Biochemist: The target is a signal transducing protein from Bacillota: MLKNLIKNLLQAKWEIVFSTQNIEKYAKVKGKLLNNKIKIKTEMCSSGGGQGGGYGFATTYHILVRSEDIHKANEAIHSIC

The starting antibody Fv, with heavy (HC) and light (LC) chains each numbered sequentially, is: VH: QVQLQESGPGLVKPSETLSLTCTVSGFSVDGNPWHWVRQAPGKGLEWLGVIYKPDDTMYNTPFTSRLTISVDTSKNQFSLKLSSVTAADTAVYYCARYDDYGLSHWGQGTLVTVSS VL: EIVLTQSPDFQSVTPKEKVTITCRASQSLSKYLHWYQQKPDQSPKLLIKHATTLESGIPSRFSGSGSGTDFTLTINSLEAEDAATYYCQQGVFEPSTFGQGTKLEIK

Here is the predicted structure of the unmutated complex.
């Protein structure tokens, strides 16, 4: 238990590798990462009026990877494949 | 070419674990994400979760504490376990193949009844 | 979670008629909406992917249109074998979600 907790603290970090308000770019980048077998997390945030209760505000999509996968993820995102 | 077939017990007692296996033929189970979907009698389709690779799953929110999806590459199978079942878990269970955010291939479905 | 609302819930139709089913998403999906047909006692079958692309082997009387939040499935000349429940689905955002279904039956 303690050994696993220490390992998790040292290696279990999620970092944003891509952010967009464009769903097409979100879907394309997500597909590339999944096709390269990279574990991802996704987060959605509404900016501006969402905190103030307005309508029609842009949603930002974040794609996160494990810290150890950043280099591989950047290669996959920028590949033509 | 690609075919999926569910198998497992059709009757499960309340509080026990529902366990199903999907056998994949015509394609490597390693090569694709795989989904489970269920349908209660007379109701709509409910997405349960996906496995992308052995350590990489995502479960629908109501099931995060009870659902486990796993893969056995040696048998070309993936599996579903749903613990602590109740009558509300009575449904036809489908396995399905991911394709570009949709589900291109489905198994035939297997009815699982939760009853004493 | 993305809510998909279909309309109508049920429709009784005459063969050869044109049928239109709508699906409205609670937020934009761009093109990433799919349509499925489920005949009684059968598994769902993918009809249309990415809003408009007809799956291989699906009759040309089926078509899909729309993008963003409003999508339509059309059957141009209904045949008796088209009696089924139709679902829209999105998987671009987790969790994947389905519309509540539209049941078509033949008069």
């Amino acid at each position: 238990m303690l050994k696993n907790l220490i390992k998790n603290l040292l290696q279990a970090k999620w970092e944003i590798v891509f952010s967009t308000q464009n769903i097409e770019k979100y879907a394309k980048v997500k597909g590339k990462l999944l096709n390269n077998k990279i574990k991802i997390k996704t987060e959605m945030c509404s900016s501006g009026g969402g905190q103030g209760g307005g309508y029609g505000f842009a949603t930002t999509y974040h794609i996160l990877v494990r810290s150890e996968d950043i280099h591989k993820a950047n290669e996959a995102i920028h590949s033509i494949c | 070419q690609v075919q999926l077939q569910e198998s497992g017990p059709g009757l499960v007692k309340p509080s026990e674990t529902l366990s199903l296996t999907c056998t994949v033929s015509g394609f490597s189970v390693d090569g694709n994400p795989w989904h489970w979907v269920r349908q209660a009698p007379g109701k709509g389709l409910e997405w349960l979760g996906v496995i992308y690779k052995p350590d990489d799953t995502m479960y629908n929110t109501p099931f995060t504490s009870r659902l486990t999806i796993s893969v056995d590459t040696s048998k070309n199978q993936f599996s579903l376990k749903l613990s602590s079942v109740t009558a509300a878990d009575t449904a036809v269970y489908y396995c399905a193949r991911y394709d570009d955010y949709g589900l291109s291939h489905w198994g035939q479905g297997t009815l699982v009844t939760v009853s004493s | 979670e993305i809510v998909l609302t279909q309309s109508p819930d049920f429709q009784s139709v005459t063969p050869k008629e044109k049928v239109t089913i709508t699906c409205r998403a609670s937020q934009s999906l761009s093109k990433y909406l799919h349509w499925y047909q489920q005949k009684p006692d059968q598994s769902p079958k993918l009809l249309i992917k990415h809003a408009t692309t007809l799956e291989s082997g699906i009759p040309s009387r089926f078509s899909g249109s729309g993008s963003g939040t409003d999508f339509t499935l059309t059957i141009n000349s209904l045949e008796a074998e088209d009696a089924a429940t139709y679902y829209c689905q999105q998987g671009v955002f987790e969790p994947s979600t389905f519309g509540q279904g539209t049941k078509l039956e033949i008069k």

Structural biologist: Every structure and outcome here is a computed prediction, with no binding measurements behind it.

Biochemist: Is it true, as my colleague thinks, that LC E94Y binds more poorly than the start?

Structural biologist: Yes, predicted binding is far weaker. This CDR-L3 glutamate forms a salt bridge with target K30, and with tyrosine the complex cannot be placed reliably. Losing the charge pair is the likely cause. The start remains the incumbent, our best design so far.

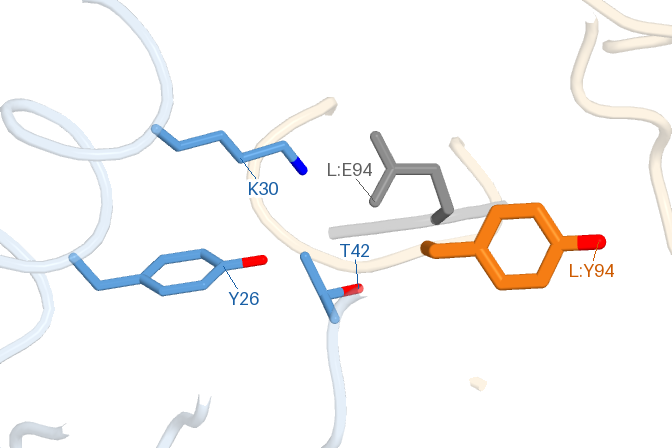
LC E94Y laid onto the earlier pose, with the old side chain gray, the new one orange, and target Y26, K30 and T42 blue. The close-ups each come from a single predicted structure, whose polar contacts are dashed; only those that persist from model to model count as bonds in the text.

Biochemist: What's the verdict on HC D56Q/Y101K?

Structural biologist: Unfavourable, with weaker predicted binding. In the incumbent, HC D56 rests against target K39, while HC Y101 lies against target A27 and K30 and hydrogen-bonds to the backbone of A27 and G31. The variant has no dependable pose. A lysine near target K30 may be repelled, but I cannot separate the two swaps.

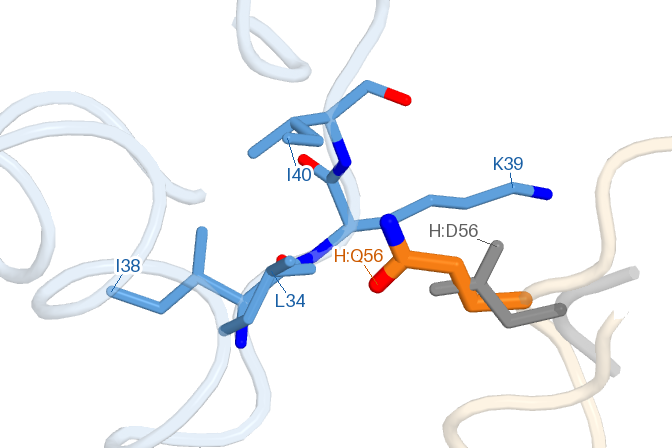
HC D56Q with target L34, I38, K39 and I40.

Biochemist: Would LC S28Y be considered affinity-maturing?

Structural biologist: Yes, it matures predicted affinity and becomes the incumbent. Serine in CDR-L1 only grazes the helical target residue I23, whereas tyrosine settles against it. The ring plausibly covers hydrophobic surface that serine can hardly reach.

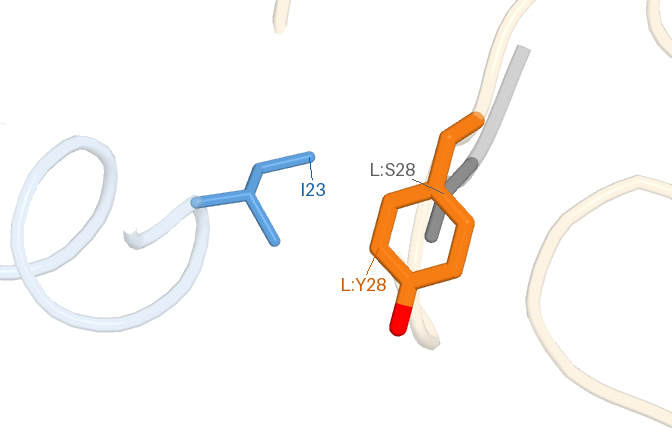
LC S28Y with target I23.

Biochemist: Does LC Y32H bind more poorly than the incumbent, as my colleague expects?

Structural biologist: Yes, the prediction sides with your colleague. LC Y32 lies across target I23, E24 and A27 and hydrogen-bonds to E24. Histidine leaves the binding mode uncertain, perhaps because its smaller, more polar ring covers that helix less well.

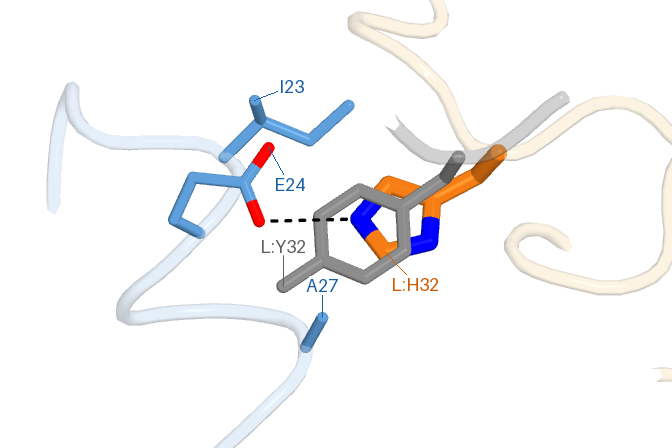
LC Y32H with target I23, E24 and A27.

Biochemist: What's the verdict on HC D30Q?

Structural biologist: Neutral. Modelled binding is about the same, so the incumbent stays. Either residue at this CDR-H1 position makes a backbone hydrogen bond to target K37, which may explain why the side chain matters little here.

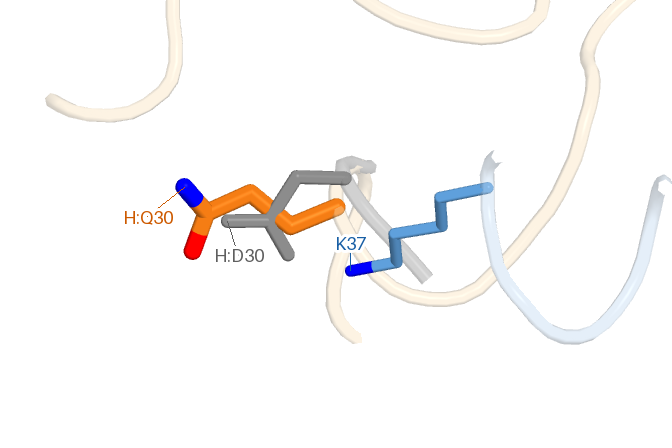
HC D30Q with target K37.

Biochemist: Would LC F93D mature affinity?

Structural biologist: No, it severely erodes predicted affinity. The CDR-L3 phenylalanine nestles among target I23, Y26, M44 and Y61, bridging helix and strand residues. With aspartate, no trustworthy pose emerges. A short, charged side chain presumably suits this hydrophobic patch poorly.

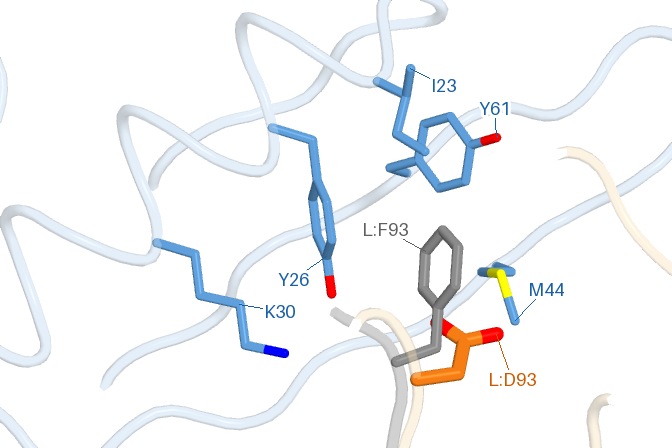
LC F93D laid onto the earlier pose, with target I23, Y26, K30, M44 and Y61.

Biochemist: My colleague thinks HC K53N/D56N/T57A binds more poorly than the incumbent. Your opinion?

Structural biologist: No, it is predicted to bind more strongly, and all three CDR-H2 swaps carry forward. HC K53 leans on target K37 and K39; asparagine keeps K37 and hydrogen-bonds to the backbone of target L34. HC N56 retains the aspartate's contact with target K39, adds L34, and hydrogen-bonds to the backbone of I38 and I40. HC position 57 makes no lasting contact either way.

Elsewhere, HC M58 gains target I40 and LC V92 gains target I23, while HC D30 loses its hydrogen bond and HC Y101 lets go of target A27. The amides seem suited to the target's accessible backbone, though neither earns individual credit.

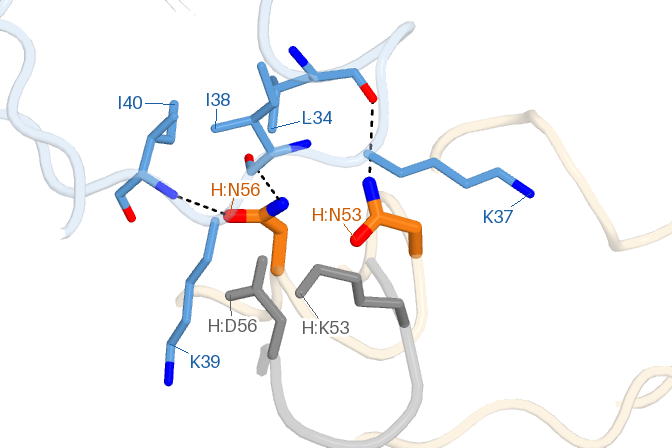
HC K53N/D56N with target L34, K37, I38, K39 and I40.

Biochemist: What's the verdict on HC N53F/N56M?

Structural biologist: Favourable: predicted binding improves, making this the incumbent. The asparagines' hydrogen bonds go, but HC F53 spreads over target L34, K37, I38 and K39, and HC M56 lies along target K39 and I40. Lysines have long hydrocarbon stems, so I infer that this loop rewards nonpolar coverage even more than hydrogen bonding. The gain belongs to the pair.

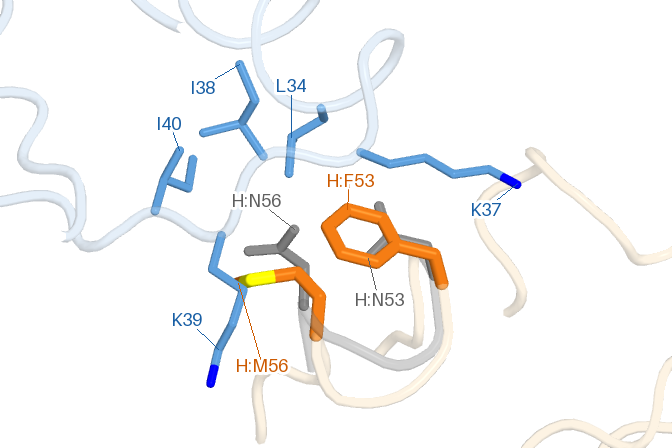
HC N53F/N56M with target L34, K37, I38, K39 and I40.

Biochemist: Would HC G102S/S104D with LC Y28S count as affinity-maturing?

Structural biologist: No, computed affinity stays flat, and the incumbent holds. Neither CDR-H3 position engages the target steadily, before or after. LC S28 only brushes target I23 and Y61, where tyrosine sits against I23. HC D30 loses the salt bridge it now has with target K37, and LC V92 loses target I23. HC Y101 regains its contact and hydrogen bond with target A27, possibly compensating.

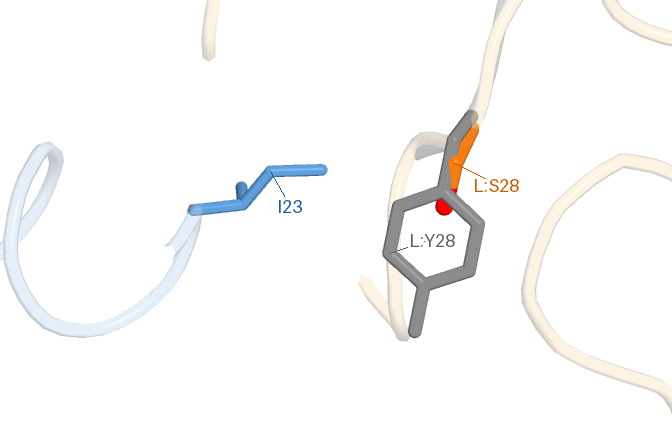
LC Y28S with target I23.

Biochemist: Does LC Y28S alone weaken binding, as my colleague suspects?

Structural biologist: No, predicted binding is comparable, and the incumbent keeps its tyrosine. Serine scarcely reaches target I23, LC V92 loses that residue, and LC Y32 loses its hydrogen bond to target E24. The tyrosine's earlier advantage apparently depends on the rest of the design; the contacts don't explain why.

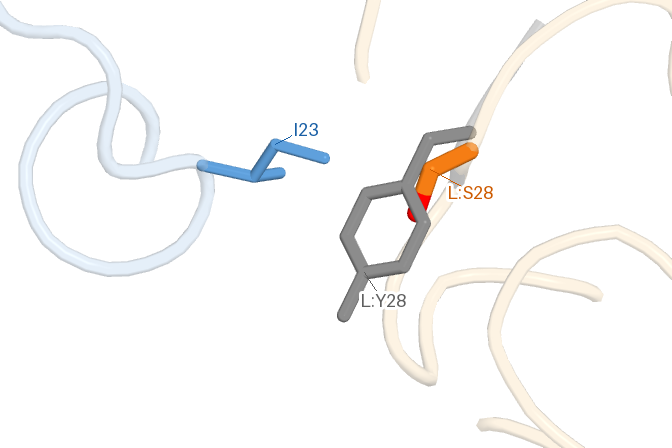
LC Y28S with target I23.

Biochemist: And the verdict on HC G102S with LC Y28S?

Structural biologist: Neutral, with modelled binding essentially unchanged, so neither is kept. HC position 102 still has no stable contact. Trading the LC ring for serine again leaves glancing contacts with target I23 and Y61, with the same losses at LC Y32 and V92. HC Y101 picks up target A27 and K30, including a hydrogen bond to the A27 backbone, which may offset them.

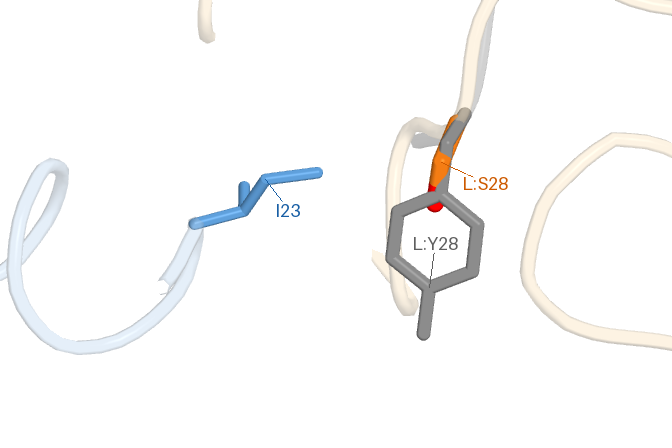
LC Y28S with target I23.

Biochemist: Is HC D30W/Y52L an affinity-maturing change?

Structural biologist: No, predicted affinity falls sharply. Tryptophan gives up the salt bridge from HC D30 to target K37 and finds no steady partner. Leucine still meets target L34, as HC Y52 does, but HC F53 loses target L34 and I38, and HC M58 loses target I40. The hold of CDR-H2 seems to loosen, and either swap could be responsible.

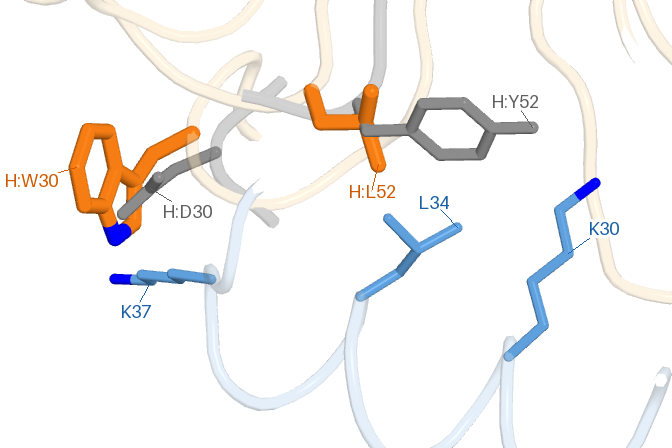
HC D30W/Y52L with target K30, L34 and K37.

Biochemist: My colleague expects poorer binding from HC Y52E/M58I with LC Y32F. Is that so?

Structural biologist: Yes, far poorer in the prediction. HC E52 still touches target L34, but puts a charge where a ring met that hydrophobic residue. HC I58 lacks the longer methionine's contact with target I40. LC F32 keeps target I23, E24 and A27 but has no hydroxyl to bond with E24. Any of these could contribute.

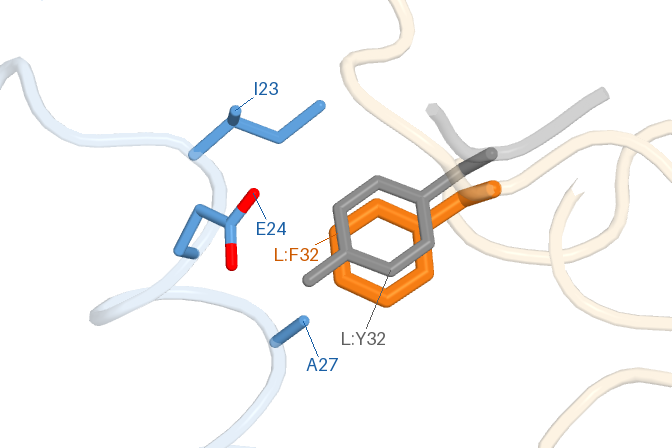
LC Y32F with target I23, E24 and A27.

Biochemist: What's the verdict on HC A57T?

Structural biologist: Neutral. Expected binding is about the same, and alanine stays. Neither residue holds on to the target, which suggests that the earlier triple swap owes its gain to HC positions 53 and 56, singly or together.

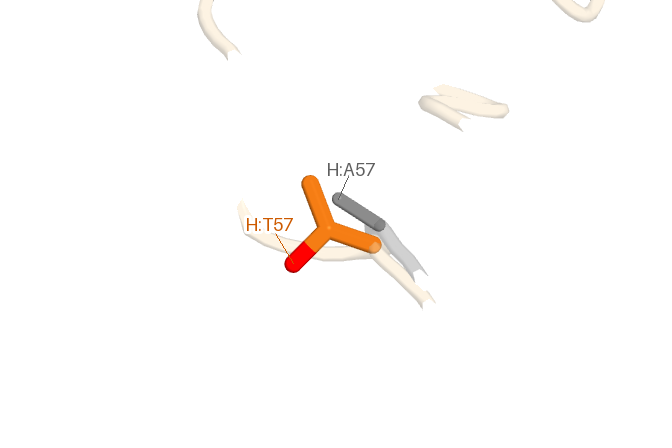
HC A57T, with no target residue close enough to draw.

Biochemist: Would HC F53I with LC Y28D/L29F mature affinity?

Structural biologist: No, it greatly erodes computed affinity. Of the phenylalanine's target partners, L34, K37, I38 and K39, isoleucine retains only K37. LC D28 still meets target I23, now with a charged group, and LC position 29 skims I23 either way. HC M58 loses target I40, and LC V92 shifts from target I23 to Y26. Reduced loop coverage and charge beside a hydrophobic residue are both plausible causes.

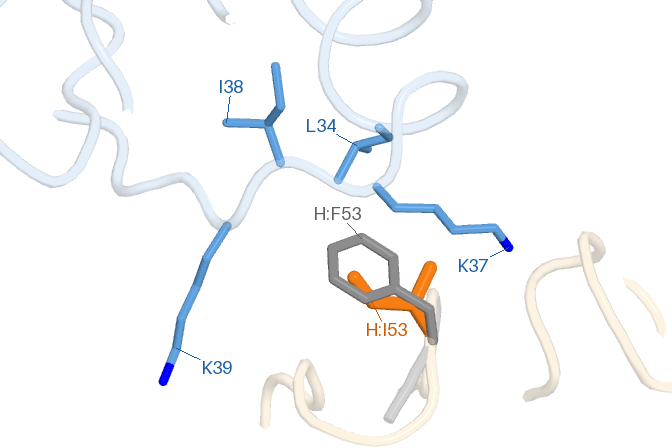
HC F53I with target L34, K37, I38 and K39.

Biochemist: Does LC Y28W/L29V bind more poorly, as my colleague thinks?

Structural biologist: No, predicted binding is comparable, so the incumbent stands. Tryptophan trades tyrosine's firm contact with target I23 for a light touch on I23 and Y61. LC V29, like leucine, hardly reaches I23. Both positions seem peripheral in this design.

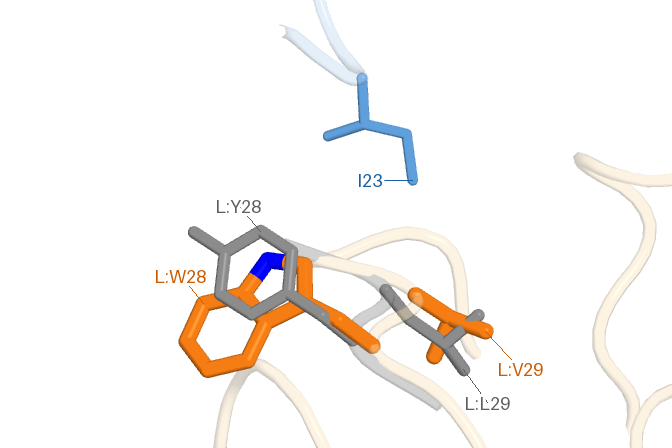
LC Y28W/L29V with target I23.

Biochemist: Which design is best overall?

Structural biologist: The one carrying HC K53F/D56M/T57A and LC S28Y relative to the start. It is predicted to bind far better than the start, with a confidently modelled interface: VH: QVQLQESGPGLVKPSETLSLTCTVSGFSVDGNPWHWVRQAPGKGLEWLGVIYFPDMAMYNTPFTSRLTISVDTSKNQFSLKLSSVTAADTAVYYCARYDDYGLSHWGQGTLVTVSS VL: EIVLTQSPDFQSVTPKEKVTITCRASQYLSKYLHWYQQKPDQSPKLLIKHATTLESGIPSRFSGSGSGTDFTLTINSLEAEDAATYYCQQGVFEPSTFGQGTKLEIK

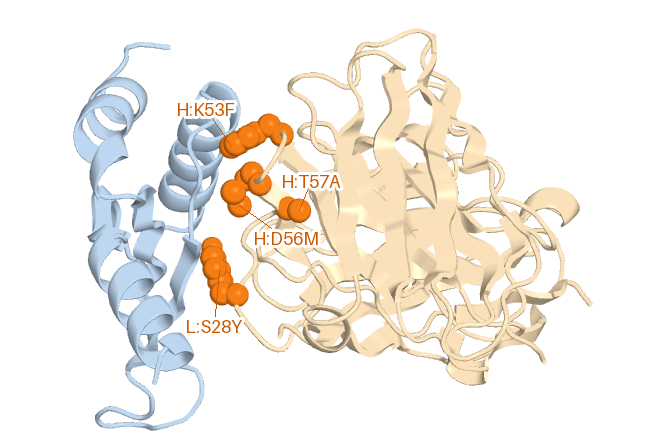
The whole final complex, with the target pale blue, the binder pale orange, and side chains that differ from the start as orange spheres.

Biochemist: What does this target want from a binder?

Structural biologist: On the LC, the predictions favour aromatic F93 in the hydrophobic patch of target I23, Y26, M44 and Y61, acidic E94 opposite target K30, and Y32 along the helix at target E24. Tyrosine at LC position 28 helps initially but is dispensable later.

On the HC, they favour large nonpolar side chains, F53 and M56 together, across the target stretch from L34 to I40. They also support keeping HC Y52 on target L34, HC M58 on target I40 and HC D30 near target K37, though that evidence comes from combined swaps, and HC D30Q is tolerated in an earlier design. HC positions 57, 102 and 104 appear to offer little.

The predictions argue against placing charge on the hydrophobic patches, shrinking the central aromatic side chains, or leaving target K30 without its acidic partner.